The target is a DUF4065 domain-containing protein from Aerococcus (the sequence may be one domain of it), and the binder is a nanobody. Residues are numbered sequentially along each chain.

Target sequence: MSMEEFASHVLSRAYKKEINITNLQLQKVMYYALKESVLENPALENIAKEIYTEPFQVWRYGPVVPEIYSKFSGFGASSLPTILYKEYDEYKDFNPKIDYLLEQNPFDLVNRSHQEDFWQKNPLNTNYSLEDVING

Starting nanobody, the first template: QVQLVETGGGLVQAGGSLRLSCAASGNIISIDSAGWFRQAPGKQRELVAAITDSGTTKYADSVKGRFTISRDNTKGSVYLQMNSLKPEDTAVYYCAALISVPGGPPDVYWGRGTQVTVSS

All structures and effects described here are computed, not measured in experiments.

## Round 1: A34P and D107Q

What happens when A34 in CDR1 becomes proline and D107, late in CDR3, becomes glutamine?

Prediction: A34P with D107Q is strongly deleterious, so the template stays unchanged. In the template, D107 forms a salt bridge with the target's K71, while A34 makes only slight contact with the target's L84. Glutamine has no charge and cannot keep that salt bridge. The model does not place the double variant reliably, so its new contacts cannot be read. One possible reason is proline's rigidity, which may disturb CDR1, but the round does not separate the two substitutions.

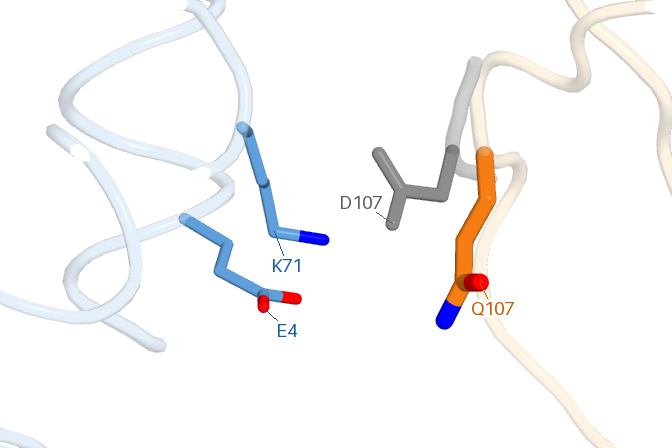
Close-up of D107Q with the target's E4 and K71; the old side chain is gray, the new one orange and the target's residues blue. In every panel, a dashed line is a polar contact in that particular model; the text counts only contacts that most of the models share.

## Round 2: D32E and L98V

How does the template respond to D32E in CDR1 together with L98V in CDR3?

Prediction: this pair scores below the template, which is kept. D32 forms a salt bridge with the target's K86, and L98 rests against the same lysine. Glutamate keeps the negative charge on a longer side chain; valine is smaller than leucine. The loss may reflect the reduced surface that valine offers K86, but the variant's modelled position is too uncertain to show this, and D32E could contribute too.

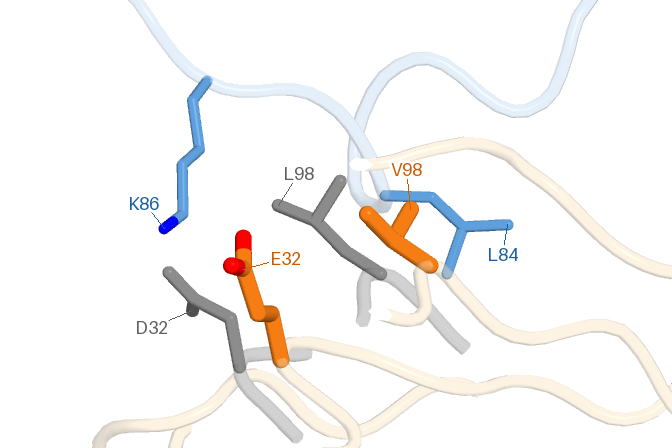
Close-up of L98V and D32E with the target's L84 and K86.

## Round 3: A96D and P106K

Can CDR3 take two new charges, A96D near its start and P106K near its end?

Prediction: A96D with P106K ranks far lower than the template, and neither is carried forward. Before the change, A96 lightly touches the target's L84, and P106 sits at the edge of K86 and Y88. A plausible problem is that K106 brings a positive charge close to K86, which is also positive. The new arrangement is not modelled with confidence, so the fault cannot be assigned to either substitution.

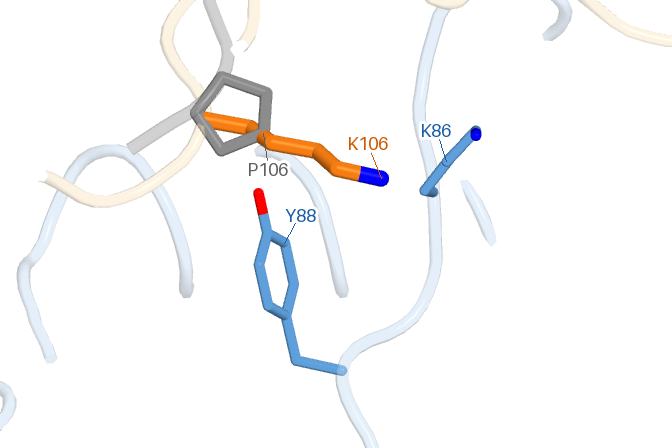
Close-up of P106K with the target's K86 and Y88.

## Round 4: T52I and D107K

What if T52 in CDR2 becomes isoleucine while D107 in CDR3 changes its charge to become lysine?

Prediction: T52I with D107K is beneficial, and both substitutions enter the template. T52 has no steady contact with the target, whereas I52 packs against the target's I83. At 107, the salt bridge with K71 disappears, and K107 only grazes E4. Elsewhere, binder Q44 gains packing on F75 and the backbone of R45 hydrogen-bonds with that of G74, while S33 loses its hydrogen bond to the backbone of L84 and S33 and V108 lose their packing on L84. The gain may come partly from pairing one greasy side chain with another at I83, though D107K is not tested alone.

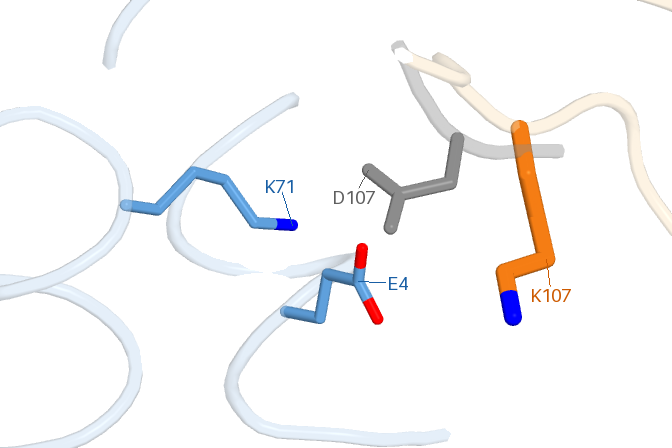
Close-up of D107K with the target's E4 and K71.

## Round 5: G35L and K58Y

Is there room for larger side chains at G35 in CDR1, as G35L, and at K58 in CDR2, as K58Y?

Prediction: the two together are expected to weaken binding severely, and the template does not change. G35 lies lightly against the target's L84, and K58 packs on I83. Glycine has no side chain, so leucine adds considerable bulk at 35, and crowding there is a reasonable suspicion. No trustworthy placement emerges for the variant, and the part played by K58Y remains open.

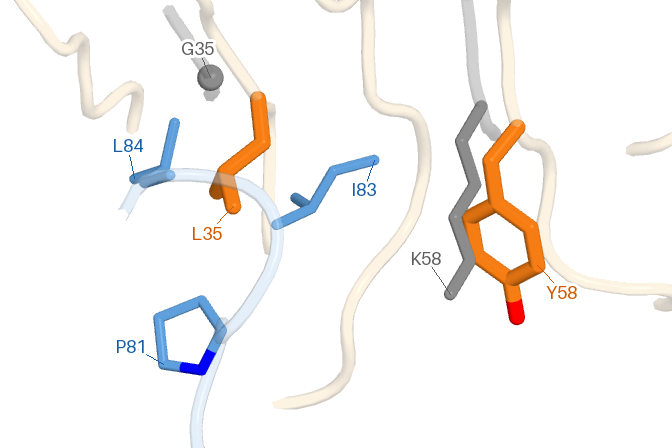
Close-up of G35L and K58Y with the target's P81, I83 and L84.

## Round 6: T56S and K107D

Does it matter if T56 in CDR2 becomes serine and K107 returns to the aspartate of the starting design?

Prediction: T56S with K107D is neutral, scoring about level with the template, which is retained with K107. Position 56 has no steady target contact either way. D107 regains the salt bridge with K71 in place of K107's slight touch on E4. S33 and V108 pack on L84 again and L47 reaches I83, but F37 and Q44 lose packing on F75, and the R45 backbone hydrogen bond with G74 goes. These gains and losses may roughly cancel.

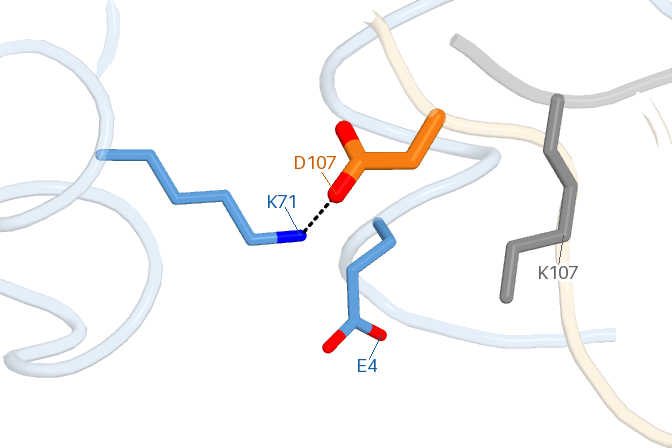
Close-up of K107D with the target's E4 and K71.

## Round 7: I52F and P105A

Could an aromatic ring replace I52 in CDR2, as I52F, while P105 in CDR3 is trimmed by P105A?

Prediction: far weaker binding is predicted for I52F with P105A, so the template keeps I52 and P105. I52 packs on the target's I83, and P105 on E5. Phenylalanine is also hydrophobic but larger, so its size may be a poor match here. The modelled interface is too unsure to confirm that, and the loss of proline at 105 may matter as well.

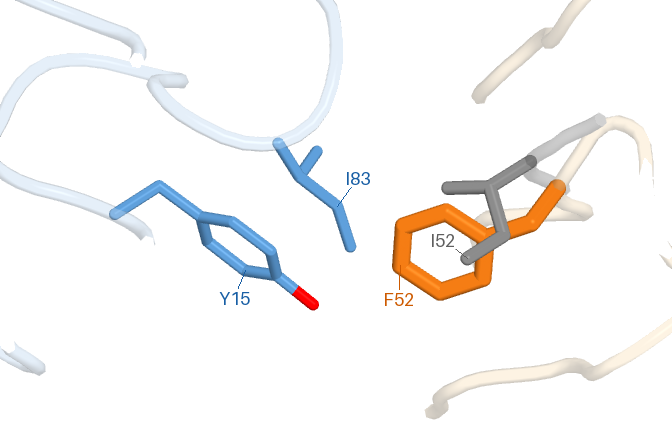
Close-up of I52F with the target's Y15 and I83.

## Round 8: S33Q and S54D

What do S33Q in CDR1 and S54D in CDR2 do to the template?

Prediction: S33Q with S54D is predicted to bind more tightly, and both join the template. S33 has only a light touch on L84, while the side chain of Q33 hydrogen-bonds to the backbone of the target's I83. V108 also regains packing on L84. Position 54 makes no steady contact before or after. The longer, polar glutamine probably helps by reaching the target's backbone, although any effect of D54 is unresolved.

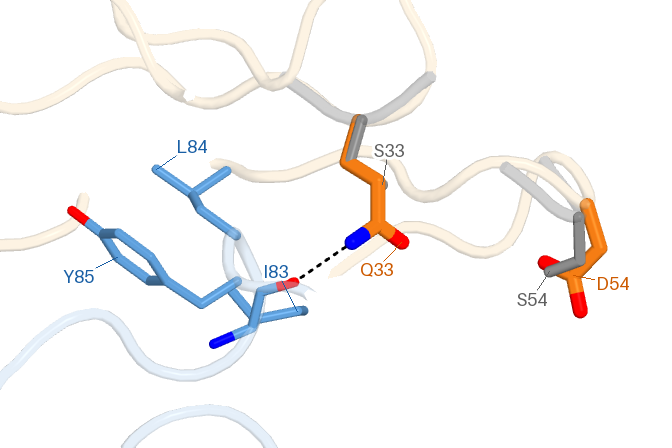
Close-up of S33Q and S54D with the target's I83, L84 and Y85.

## Round 9: G104R and P106L

How does CDR3 fare with G104R and P106L?

Prediction: this variant ranks higher than the template, and both substitutions are carried forward. The contacts offer little explanation. R104 finds no steady partner on the target, just as G104 did not. The backbone of residue 106 hydrogen-bonds to the target's Y88 with either proline or leucine. The one listed gain is elsewhere, where Q33 now packs on L84.

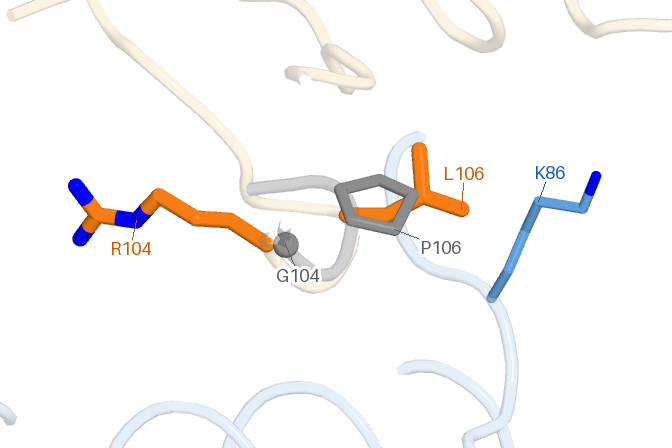
Close-up of P106L and G104R with the target's K86.

## Round 10: Q33N and V101L

Is a shorter amide at 33 in CDR1, Q33N, a fair exchange when V101L is made in CDR3?

Prediction: Q33N with V101L scores above the template, and both are adopted. The side chain of Q33 hydrogen-bonds to the backbone of I83 and packs on L84 and K86. N33 hydrogen-bonds to the backbones of both I83 and L84 and still packs on L84, while neighboring D32 takes up packing on K86. Asparagine keeps the amide on a shorter side chain, which may suit this spot better. Position 101 has no steady target contact in either form, so its contribution is unknown.

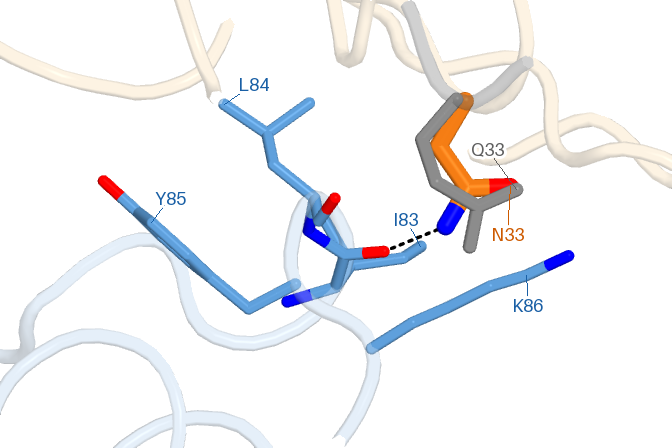
Close-up of Q33N with the target's I83, L84, Y85 and K86.

## Round 11: K58A and K107N

What follows from shortening K58 in CDR2 to alanine and replacing K107 in CDR3 with asparagine?

Prediction: K58A with K107N is deleterious, and the template keeps both lysines. K58 packs on the target's I83, while A58 scarcely reaches it. K107 now has a salt bridge with E4, and N107 has a hydrogen bond to the target's S8 instead. D32 also loses its packing on K86. Asparagine is uncharged and so cannot replace the salt bridge, which may account for part of the drop.

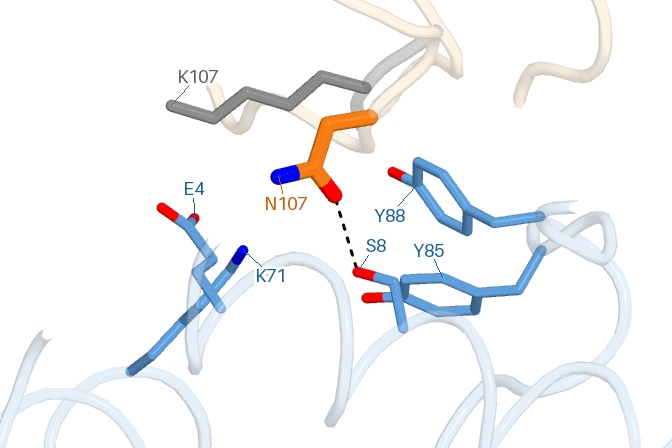
Close-up of K107N with the target's E4, S8, K71, Y85 and Y88.

## Round 12: D32E and K107D

Does the template accept two acids, D32E in CDR1 and K107D in CDR3?

Prediction: together they are strongly deleterious, and neither is kept. E32 retains the salt bridge with K86 but loses the packing that D32 has there. D107 exchanges the salt bridge with E4 for one with K71. The framework suffers too: Q44 no longer packs on F75 and G76, and R45 loses its backbone hydrogen bond with G74. K107D is neutral alongside T56S in round 6, but there K107 barely meets E4; here it gives up a full salt bridge, which may explain some of the difference.

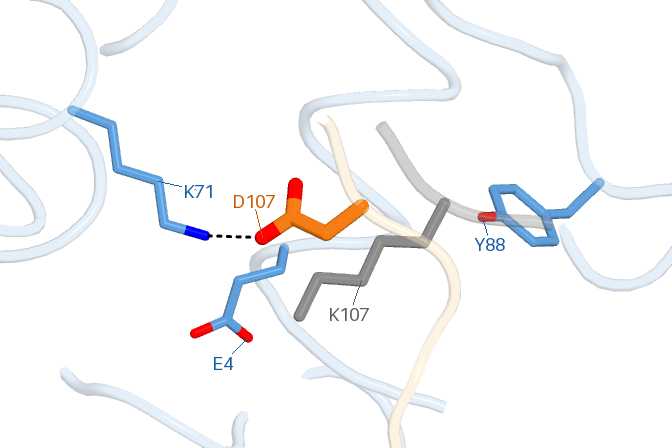
Close-up of K107D with the target's E4, K71 and Y88.

## Round 13: G35Y and P105T

What is the effect of G35Y in CDR1 with P105T in CDR3?

Prediction: G35Y with P105T ranks far below the template, which is left as it is. G35 sits lightly against L84, and P105 brushes E5 and Y88. Tyrosine, like the leucine of round 5, puts a large side chain where glycine has none, so crowding is again a likely cause. The model gives no dependable view of the new contacts, and P105T may share the blame.

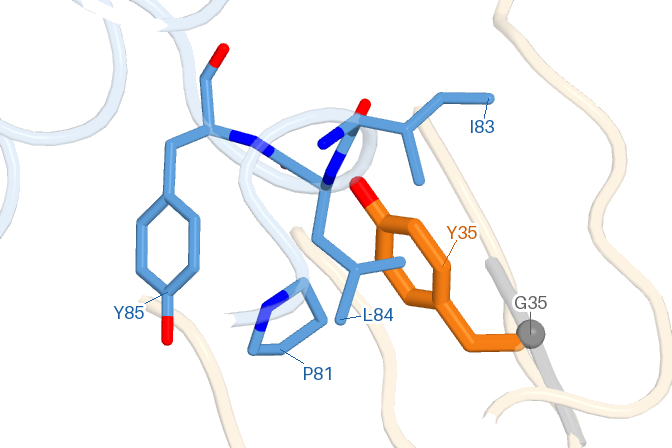
Close-up of G35Y, laid onto the earlier design's pose, with the target's P81, I83, L84 and Y85.

## Round 14: L106P and K107S

What if L106 goes back to proline while its CDR3 neighbor K107 becomes serine?

Prediction: L106P with K107S is expected to weaken binding greatly, so L106 and K107 remain. The backbone hydrogen bond from L106 to Y88 disappears, leaving P106 with light contact to E5 and Y88. S107 still hydrogen-bonds to E4, but without a charge it cannot form the salt bridge, a likely part of the loss. Q44 and R45 also lose their contacts with F75, G76 and G74. Proline at 106 made the same backbone hydrogen bond in an earlier template, so it does not rule that bond out by itself.

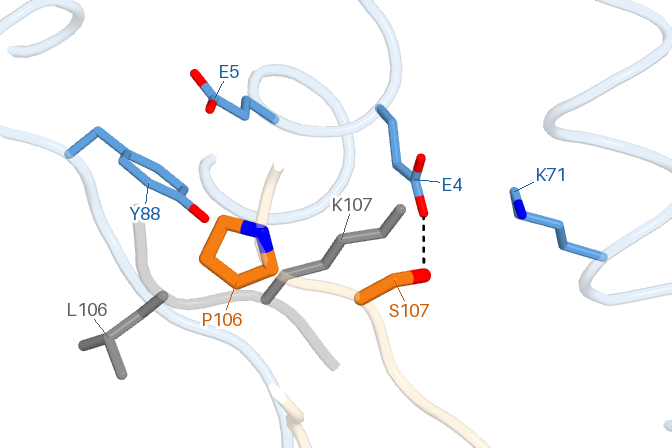
Close-up of K107S and L106P with the target's E4, E5, K71 and Y88.

## Round 15: D32E and V108F

Can V108 at the end of CDR3 become phenylalanine when D32E is made in CDR1?

Prediction: D32E with V108F is strongly deleterious, and the template is unchanged. V108 packs on both L84 and Y85; F108 keeps Y85 but loses L84, despite a new backbone hydrogen bond to E4. W110 gains a hydrogen bond to the backbone of K71. Against that, N33 loses its hydrogen bond to the backbone of I83, A50 its packing on I83, and Q44 its packing on G76, while E32 keeps only the salt bridge with K86. The larger ring may fit this surface less well than valine.

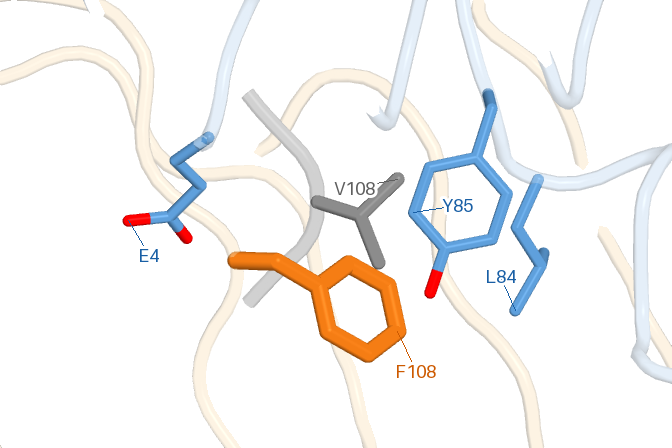
Close-up of V108F with the target's E4, L84 and Y85.

## Round 16: D32E and A34P

How do two CDR1 substitutions, D32E and A34P, behave together?

Prediction: the pair scores far below the template and is not adopted. D32 has both a salt bridge and packing with K86, and A34 lightly touches L84. Rigid proline may again disturb the loop, as suspected in round 1. With no reliable placement for the variant, the share due to D32E cannot be told.

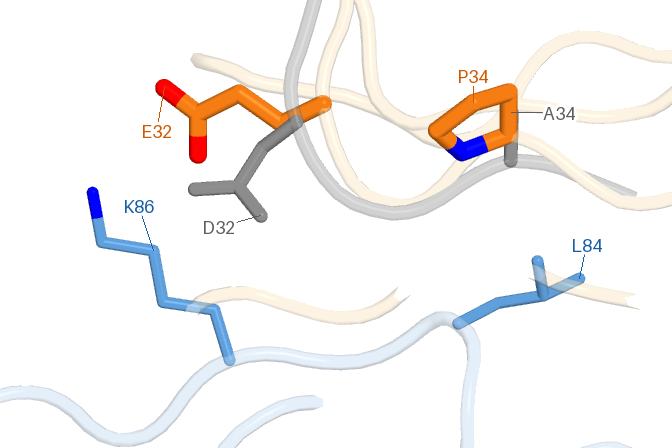
Close-up of D32E and A34P with the target's L84 and K86.

The best design overall is the template set in round 10. It carries S33N, T52I, S54D, V101L, G104R, P106L and D107K, and is predicted to bind far more tightly than the starting nanobody.

Final nanobody: QVQLVETGGGLVQAGGSLRLSCAASGNIISIDNAGWFRQAPGKQRELVAAIIDDGTTKYADSVKGRFTISRDNTKGSVYLQMNSLKPEDTAVYYCAALISLPGRPLKVYWGRGTQVTVSS

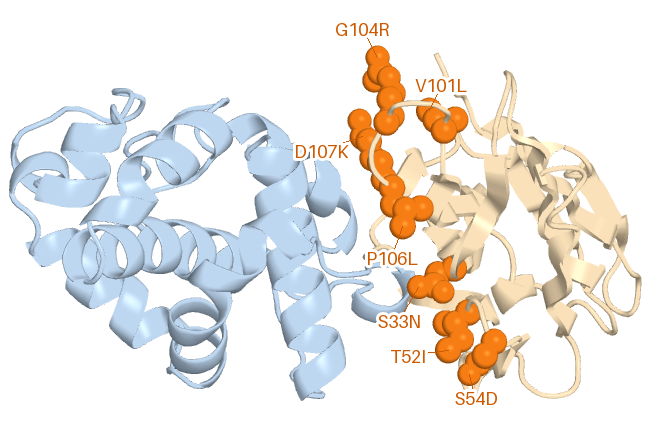
The whole final complex, with the target pale blue, the binder pale orange and the side chains that differ from the start shown as orange spheres.

## What does this target want from a binder?

The predictions favor a hydrophobic center edged by matched charges. Binder I52, A50 and K58 pack on the target's I83, V108 on L84 and Y85, and F37 and W110 on F75 and P81. Medium-sized side chains look best at 52 and 108, since phenylalanine accompanies large losses at both.

At 33, a short amide that hydrogen-bonds to the backbones of I83 and L84 is favored. At 32, aspartate facing K86 is the safer choice, as every variant with glutamate falls, though always with a partner substitution. Leucine at 98 also belongs beside K86. At 107, lysine facing E4 suits the final design; aspartate facing K71 was about equal in an earlier template, while uncharged replacements appear only in losing pairs.

The predictions advise against bulk at G35, proline at A34, and changes to P105 or K58, although none of these was tested alone. Leucine at 106 is favored over lysine, with its backbone bonded to Y88. The benefits of D54, L101 and R104 remain unexplained, because none makes a steady contact with the target.